The site on venom protein family 3 protein 2 from Lethocerus distinctifemur posed a problem of mixed chemistry. Its strands and loops set aromatic and aliphatic side chains among acids, bases and exposed backbone, so a binder had to cover nonpolar surface while satisfying the polar groups beside it. The binder here was a 125-residue nanobody (VHH). All structures and binding effects were computed rather than measured, and may be mistaken.

Target sequence: MKYLVTILLLALAAQYSHQADCDAKGSHDSVWGTRHPTDKVIYEKRVKLDYKILRKQSVDVYFPPKGSFNDYVISRIEAYDQQSDGTGGCAFISNGGVGQTAVTFHLKTQRGEGLDFLIKIYAQK

Starting nanobody: QVQLVESGGGSVQAGGSLRLSCAASGRTSDDWAMAWFRQAPGKERENVAVIFGGGSIRYYAESVKGRFTISRDNAKNTVYLQMNSLKPEDTAVYYCAALTSRNWFSTDPKDFNYWGQGTQVTVSS

The two are predicted to dock like this:
């Protein structure tokens, strides 16, 4: 019984993260991990997509940038939606993240809208 | 009011090694990206390596990957380029450069705010 419930909870969590939509209005800020007194911002990137009429769009963003190597473990990730009028996109992690040295973001727009995110990545030395 | 001064250039036979240093002075910041570029006679200035994220993230041009190592000593405000297994095509003037955008990365010379005067590296057959 315990193992069946545990497996079901893990499967539901994975399914929810994969199926997350970007349909609700509002701010779509996302935060993973926690601040530590000694962590530092090691990367900032602004990601913008212009709207396309009647279409949903998505883009993958890779950290560290292609051809680069990051030595420090990610402690916190912040993705701030710069379109605070309710038209902003949503940010998801599709690979890596806190506790790892790499992360892949999957950014989605609302239908007919663009996106504009400020991504900050923190690491502990 | 920032100054970058390269040293360590010289002549070496193919297969040899050199270590370049770039000493920074003035109002500097450890969250700047620091880079090495090179320019051979009659060619455009090209990126060799970049170190950013406070020293945690390193990028290398494909032509030097596995042979060159960029490193940084923030206490000395100095960036190094260790060049091993040198080839005649590595012959160029090597420039140190700084990109002052916080925690950002580029390989385009036009994005860099401060430049050293360059140091000659000559690799003979």
């Amino acid at each position: 019984m315990k193992y069946l419930v545990t497996i079901l909870l893990l499967a539901l969590a994975a399914q929810y993260s994969h199926q997350a939509d970007c349909d609700a209005k509002g701010s779509h800020d996302s935060v993973w991990g926690t601040r530590h007194p000694t962590d530092k911002v090691i990367y900032e990137k602004r990601v913008k997509l212009d709207y396309k009429i009647l279409r949903k769009q998505s883009v993958d963003v890779y950290f560290p940038p292609k051809g680069s190597f990051n030595d420090y473990v990610i402690s916190r990730i912040e993705a701030y939606d710069q379109q605070s009028d309710g038209t902003g996109g949503c940010a998801f992690i599709s690979n890596g993240g806190v506790g790892q040295t790499a992360v892949t973001f999957h950014l989605k727009t609302q239908r007919g809208e663009g996106l504009d995110f400020l991504i900050k990545i923190y690491a502990q030395k | 009011q920032v100054q970058l001064v390269e040293s360590g250039g010289g002549s070496v036979q193919a297969g040899g090694s050199l270590r370049l240093s770039c000493a920074a002075s003035g109002r500097t910041s450890d969250d700047w990206a620091m880079a090495w570029f090179r320019q051979a006679p009659g060619k455009e200035r090209e990126n060799v390596a970049v170190i950013f994220g406070g020293g945690s993230i390193r990028y290398y041009a494909e032509s030097v990957k596995g042979r060159f190592t960029i490193s940084r000593d923030n206490a000395k405000n100095t960036v190094y380029l260790q060049m091993n297994s040198l080839k005649p095509e590595d012959t160029a003037v090597y420039y140190c450069a700084a990109l002052t955008s916080r925690n950002w990365f580029s390989t385009d010379p036009k994005d860099f705010n401060y430049w050293g005067q360059g140091t000659q590296v000559t690799v003979s057959s």

Residues were numbered sequentially along each chain, not by an antibody scheme. In the starting model, the binder's CDR2 made backbone hydrogen bonds from Ser56 to target Asp71 and from Arg58 to target Phe69, with binder Phe52, Ile57 and Tyr59 packing around them. In CDR3, Asn103 paired its backbone with that of target Glu44, while Arg102 and Phe105 added side-chain contacts. Each mutant was built on the working design, meaning the best one so far, and compared with it.

Under Phe105Met, predicted affinity for the target went down. The CDR3 phenylalanine had rested on target Pro65, whereas methionine only grazed Pro65 and Ser68. Aromatic faces stack well on proline rings, and a flexible chain was probably a poor substitute for that flat surface.

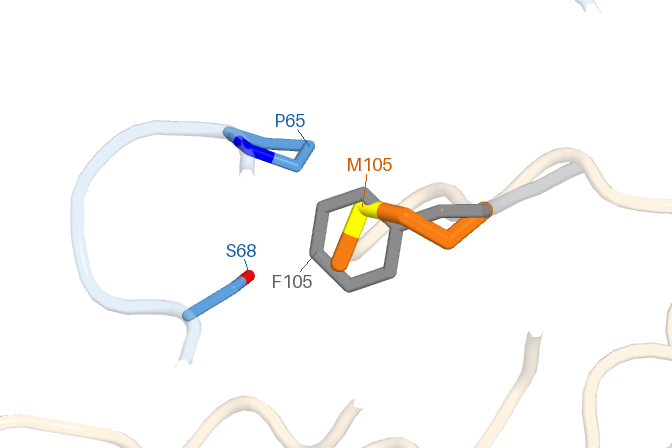
Phe105Met beside target Pro65 and Ser68, with the old side chain in gray, the new one in orange and target residues in blue. The close-ups each come from a single predicted structure, whose polar contacts are dashed; the text follows the consensus of the predictions, so the two can differ.

With Arg102Pro, the binder was predicted to grip the target better, and this mutant became the working design. The CDR3 arginine had formed a salt bridge with target Glu44 but also lay near the like charge of target Lys120. Proline hardly reached Glu44. Relief of repulsion, a stiffer loop or both may have outweighed the lost ion pair.

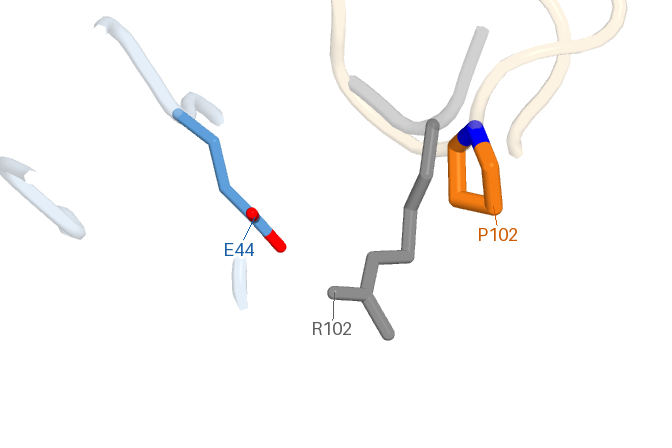
Arg102Pro, shown with target Glu44.

With Ile57Ser in place, the target was engaged far worse in the model than by the working design. Isoleucine had packed from CDR2 against target Phe63 and Asn70, and the serine mutant could not be placed reliably. A small hydroxyl side chain presumably failed to supply the nonpolar cover that the Phe63 ring favored.

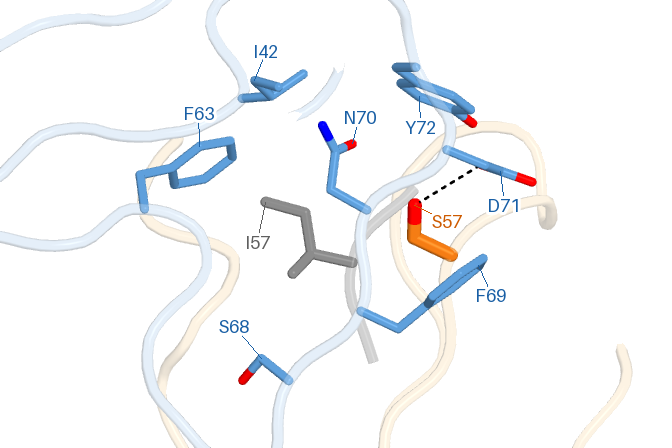
Ile57Ser among target Ile42, Phe63 and the stretch from Ser68 to Tyr72.

With Arg58Glu/Tyr59Phe, the binder's computed hold on the target loosened sharply. Arg58 had formed a salt bridge with target Asp71 as well as its backbone bond to Phe69, and Tyr59 had lain on target Gly67 and Ser68. No dependable complex emerged for the mutant. An acid facing Asp71 was a plausible cause, although the two CDR2 edits were not tested apart.

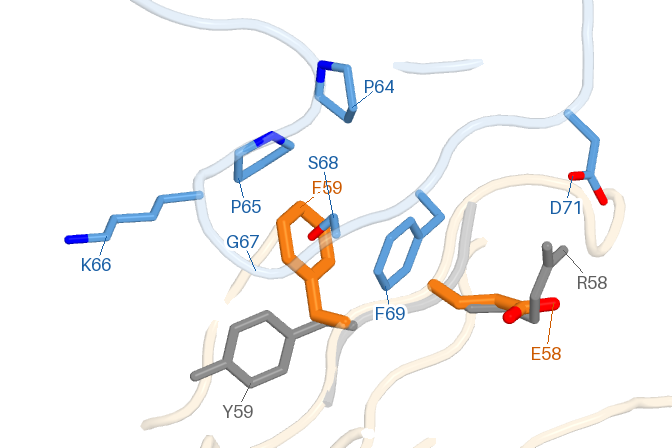
Arg58Glu/Tyr59Phe laid onto the earlier design's pose, with target Pro64 through Phe69 and Asp71.

On this prediction, Ser56Asp made binding much weaker. Serine had sat against target Tyr72 with its backbone bonded to Asp71, and the aspartate mutant had no well-defined binding position. The new carboxylate may have been repelled by Asp71, or been too costly to strip of water so close to the target backbone.

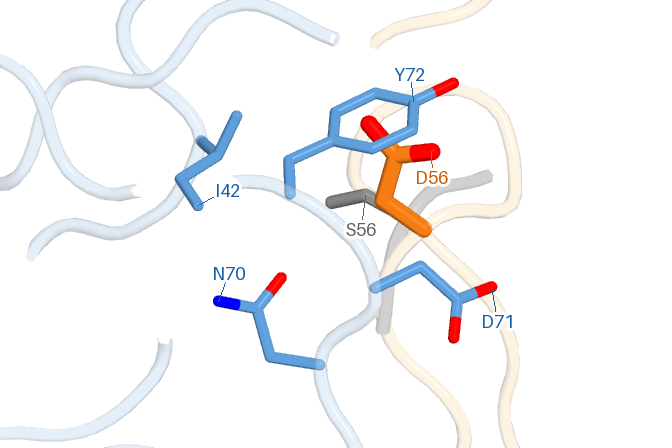
Ser56Asp superimposed on the earlier design's pose, near target Ile42, Asn70, Asp71 and Tyr72.

With the working design as the baseline, Arg58Lys/Tyr59Phe lowered predicted affinity. Lysine kept the backbone bond to target Phe69 but lost the salt bridge to Asp71, while phenylalanine covered target Gly67 and Ser68 as tyrosine had. That pointed to position 58 without proving it. Arginine's longer reach and broad guanidinium group may have mattered beyond its charge.

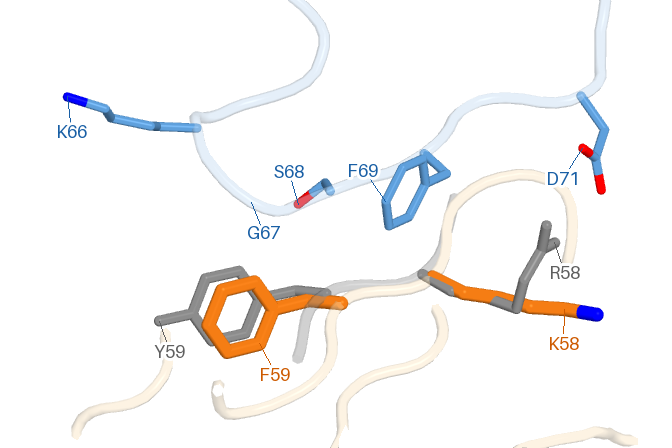
Arg58Lys/Tyr59Phe alongside target Lys66 through Phe69 and Asp71.

Under Tyr59Ala/Phe105Trp, expected affinity fell steeply, and the model settled on no trustworthy arrangement. One edit removed the ring lying on target Gly67 and Ser68, and the other enlarged the ring on target Pro65. A gap at the first site or crowding at the second could have been responsible.

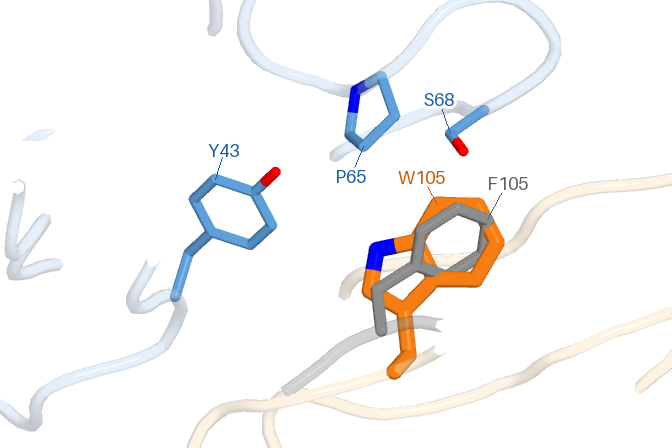
The Phe105Trp edit laid onto the earlier design's pose, with target Tyr43, Pro65 and Ser68.

With Pro102Ile, the modelled binder gripped the target worse. Both residues only brushed target Glu44, so the contacts did not explain the difference. Since isoleucine was also uncharged, proline seemed to offer something beyond removing a charge, perhaps its restraint of the CDR3 backbone.

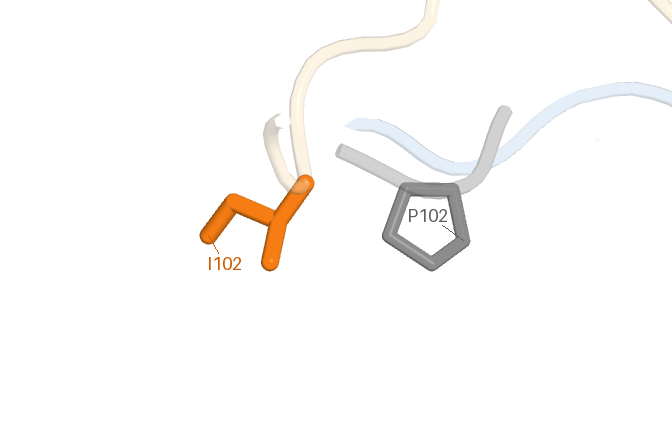
Pro102Ile with the old binder laid onto the new pose and no target residue near enough to draw.

With Ser56Thr in place, predicted engagement of the target was poorer than for the working design. Threonine still met target Tyr72 and reached Lys125, and binder Phe52 picked up target Ser68, but the backbone bond to Asp71 disappeared. The extra methyl group probably nudged CDR2 out of position, at a cost that the added packing did not repay.

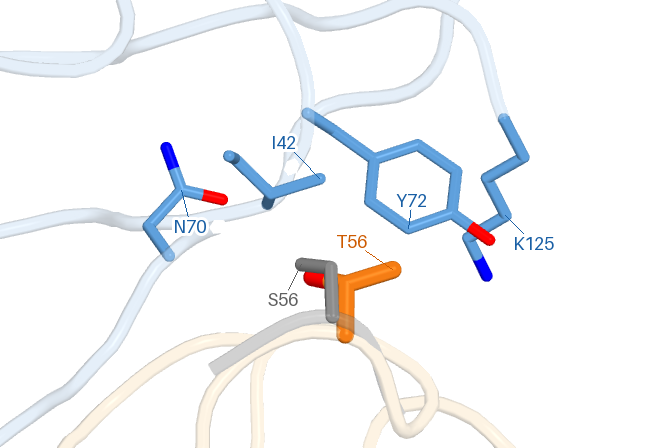
Ser56Thr with target Ile42, Asn70, Tyr72 and Lys125.

With Gly53Leu, the binder's predicted hold became far looser. This CDR2 glycine had made only glancing contact with target Ile42, yet the leucine mutant could not be docked with any certainty. There may have been no room for a large side chain, or the loop may have needed backbone angles that glycine adopts most easily.

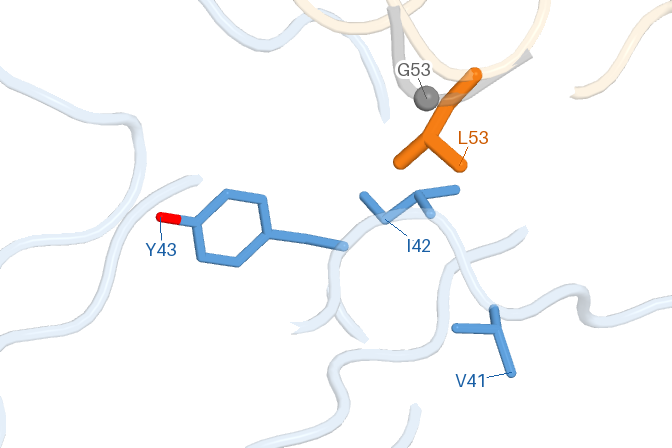
Gly53Leu overlaid on the earlier design's pose, beside target Val41, Ile42 and Tyr43.

Tyr59Ile was predicted to make binding much weaker. The tyrosine ring had covered target Gly67 and Ser68, and with isoleucine the binder's placement became uncertain. Those small residues offered a surface made largely of backbone, which likely suited a flat ring better than a shorter, branched side chain.

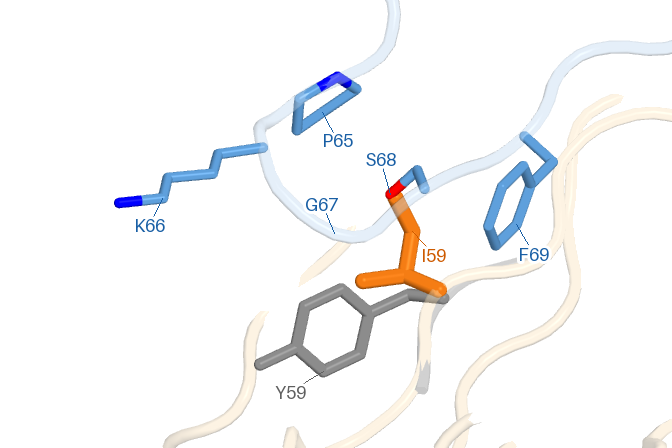
Tyr59Ile laid onto the earlier design's pose, with target Pro65 through Phe69.

Relative to the working design, Pro102Gly greatly lowered computed affinity. Proline had scarcely touched target Glu44, so there was little direct contact to lose, but the glycine mutant yielded no convincing complex. Exchanging the most constrained residue for the most flexible fitted the idea that this position acted through the shape of CDR3.

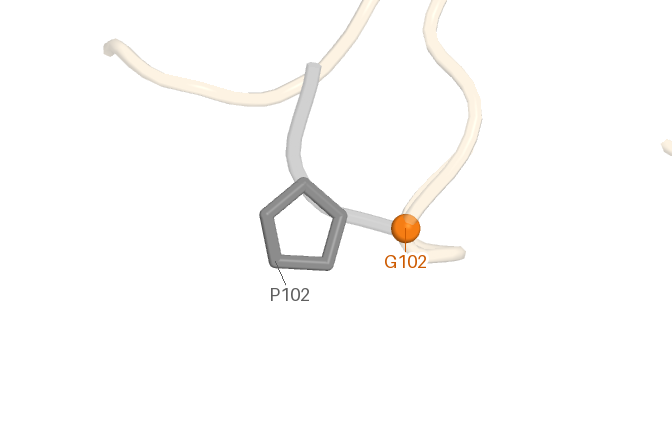
Pro102Gly on the earlier design's pose, with no target residue close enough to show.

Under Phe52Ser/Arg58Leu, predicted affinity dropped a long way, leaving no reliable bound structure. The edits removed both the ring that had packed against target Tyr43 and Pro65 and the charge that had paired with target Asp71. Either loss from CDR2 could have been serious, and their shares could not be separated.

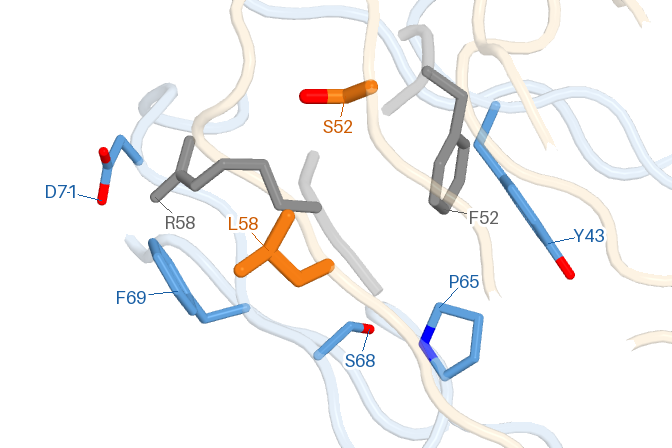
Phe52Ser/Arg58Leu with target Tyr43, Pro65, Ser68, Phe69 and Asp71.

With Ser56Tyr, the binder was expected to grip the target less well. The ring contacted target Ile42, Tyr72 and Lys125, and binder Phe52 again gained target Ser68, but the backbone bond to Asp71 was lost. As with threonine, a larger side chain appeared to buy packing at the expense of a more valuable backbone pairing.

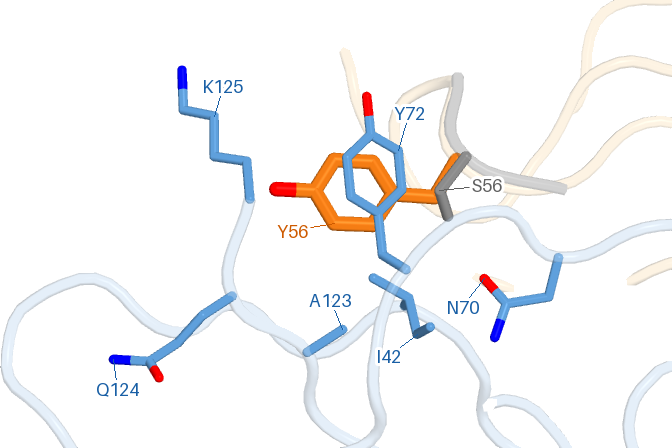
Ser56Tyr among target Ile42, Asn70, Tyr72 and Ala123 through Lys125.

With Ser56Ala in place, the target was engaged better in the model, and the edit joined Pro102 in the working design. Alanine kept both the backbone bond to target Asp71 and the packing on Tyr72, so the contacts alone did not account for the gain. Possibly a methyl group was small enough to preserve the pairing and easier than a hydroxyl to bury beside an aromatic ring.

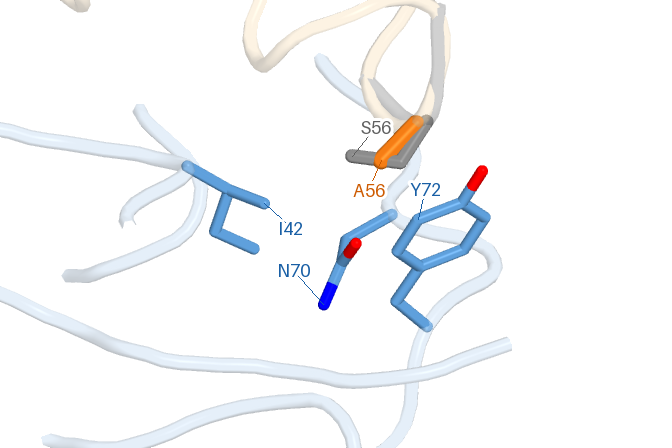
Ser56Ala next to target Ile42, Asn70 and Tyr72.

With Tyr59Phe/Ser101Arg, the computed hold on the target tightened, and both edits were carried forward. Phenylalanine stayed on target Gly67 but no longer packed on Ser68. Position 101 in CDR3 had no consistent target contact before or after, although nearby binder Trp104 gained packing on target Lys45. The benefit could have come from a shift in CDR3, from removing the tyrosine hydroxyl or from both.

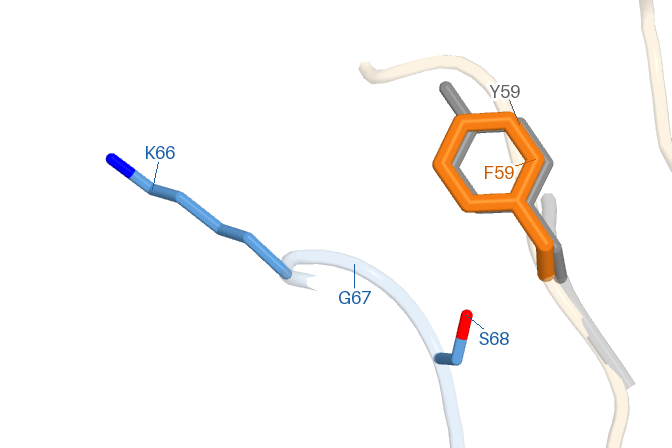
The Tyr59Phe edit against target Lys66, Gly67 and Ser68.

On this prediction, Phe59Leu made binding far weaker. Leucine met target Ser68 instead of Gly67, and the adjacent framework residue, binder Tyr60, lost the backbone hydrogen bond it had made with Gly67 in the working design. In CDR3, Asn103 traded packing on target Ile42 for Glu44, and Phe105 gained target Tyr43. The ring at 59 had apparently helped seat the binder so that the neighboring backbones could pair.

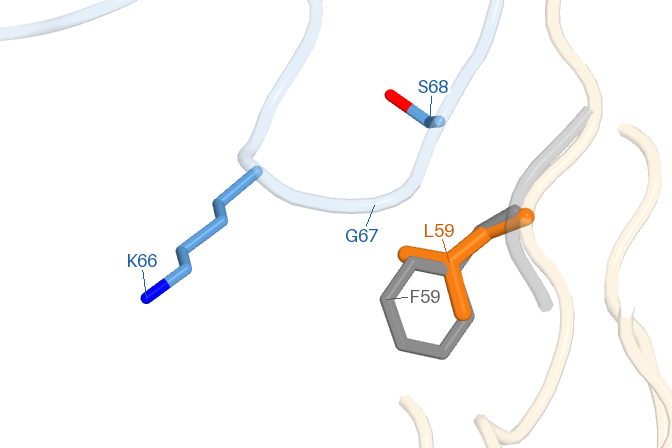
Phe59Leu beside target Lys66, Gly67 and Ser68.

Compared with the working design, Gly54Lys/Asn103Tyr sharply lowered predicted affinity. In CDR2, lysine packed on target Lys40, where glycine had only skimmed Lys40 and Tyr72. In CDR3, tyrosine contacted target Val41, Tyr43 and Glu44 but lacked asparagine's packing on Ile42 and its backbone bond to Glu44. Binder Tyr60 also lost its contacts with target Gly67 and Phe69, and binder Trp104 left Glu44, while binder Phe52 and Ala56 gained target Ser68 and Ile42, respectively. Like charges at 54 or bulk at 103 may have displaced the binder, but neither edit was isolated.

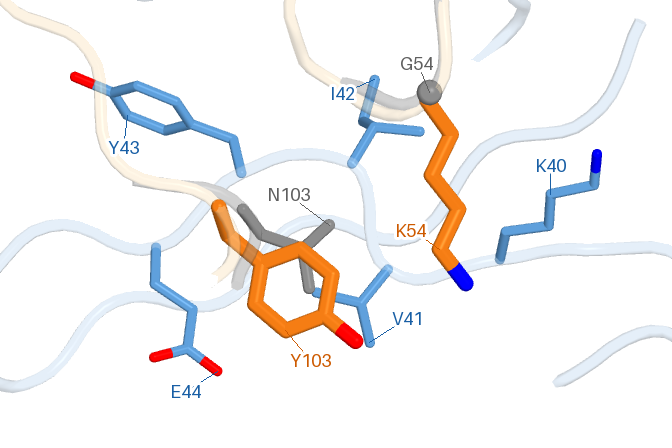
Gly54Lys/Asn103Tyr along the target strand from Lys40 to Glu44.

The best design overall carried Ser56Ala/Tyr59Phe/Ser101Arg/Arg102Pro. It was predicted to bind far better than the starting nanobody, and its interface was modelled with confidence.

Final nanobody: QVQLVESGGGSVQAGGSLRLSCAASGRTSDDWAMAWFRQAPGKERENVAVIFGGGAIRFYAESVKGRFTISRDNAKNTVYLQMNSLKPEDTAVYYCAALTRPNWFSTDPKDFNYWGQGTQVTVSS

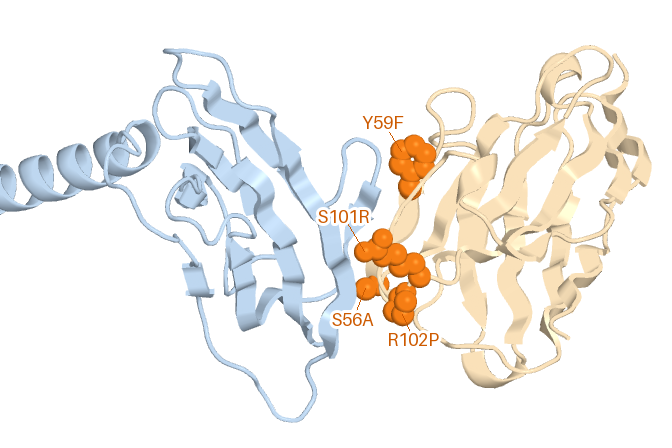
The whole final complex, with the target in pale blue, the binder in pale orange and the side chains that differ from the start as orange spheres.

Taken together, the predictions favored a binder that kept its backbone paired with the target's: binder Ala56 with Asp71, Arg58 with Phe69, Tyr60 with Gly67 and Asn103 with Glu44. In CDR2, they preferred a very small, uncharged residue at 56, glycine at 53, a hydrophobic side chain at 57 against target Ile42, Phe63 and Asn70, and an aromatic ring at 59 over target Gly67. In CDR3, they preferred proline at 102, probably for its rigidity, and phenylalanine at 105 on target Pro65.

The case for binder Arg58 opposite target Asp71, Phe52 on target Tyr43 and Pro65, and binder Gly54, Arg101 and Asn103 rested on paired edits and was less direct. Binder Trp104 lay across target Glu44, Lys45 and Arg46 but was never varied. The changes to avoid, on these predictions, were an acid near target Asp71, added bulk at binder 53 or 56, a small polar residue at 57, an aliphatic chain at 59 or 105, and flexibility at 102. Wherever extra packing came with the loss of a backbone pairing, predicted binding was weaker.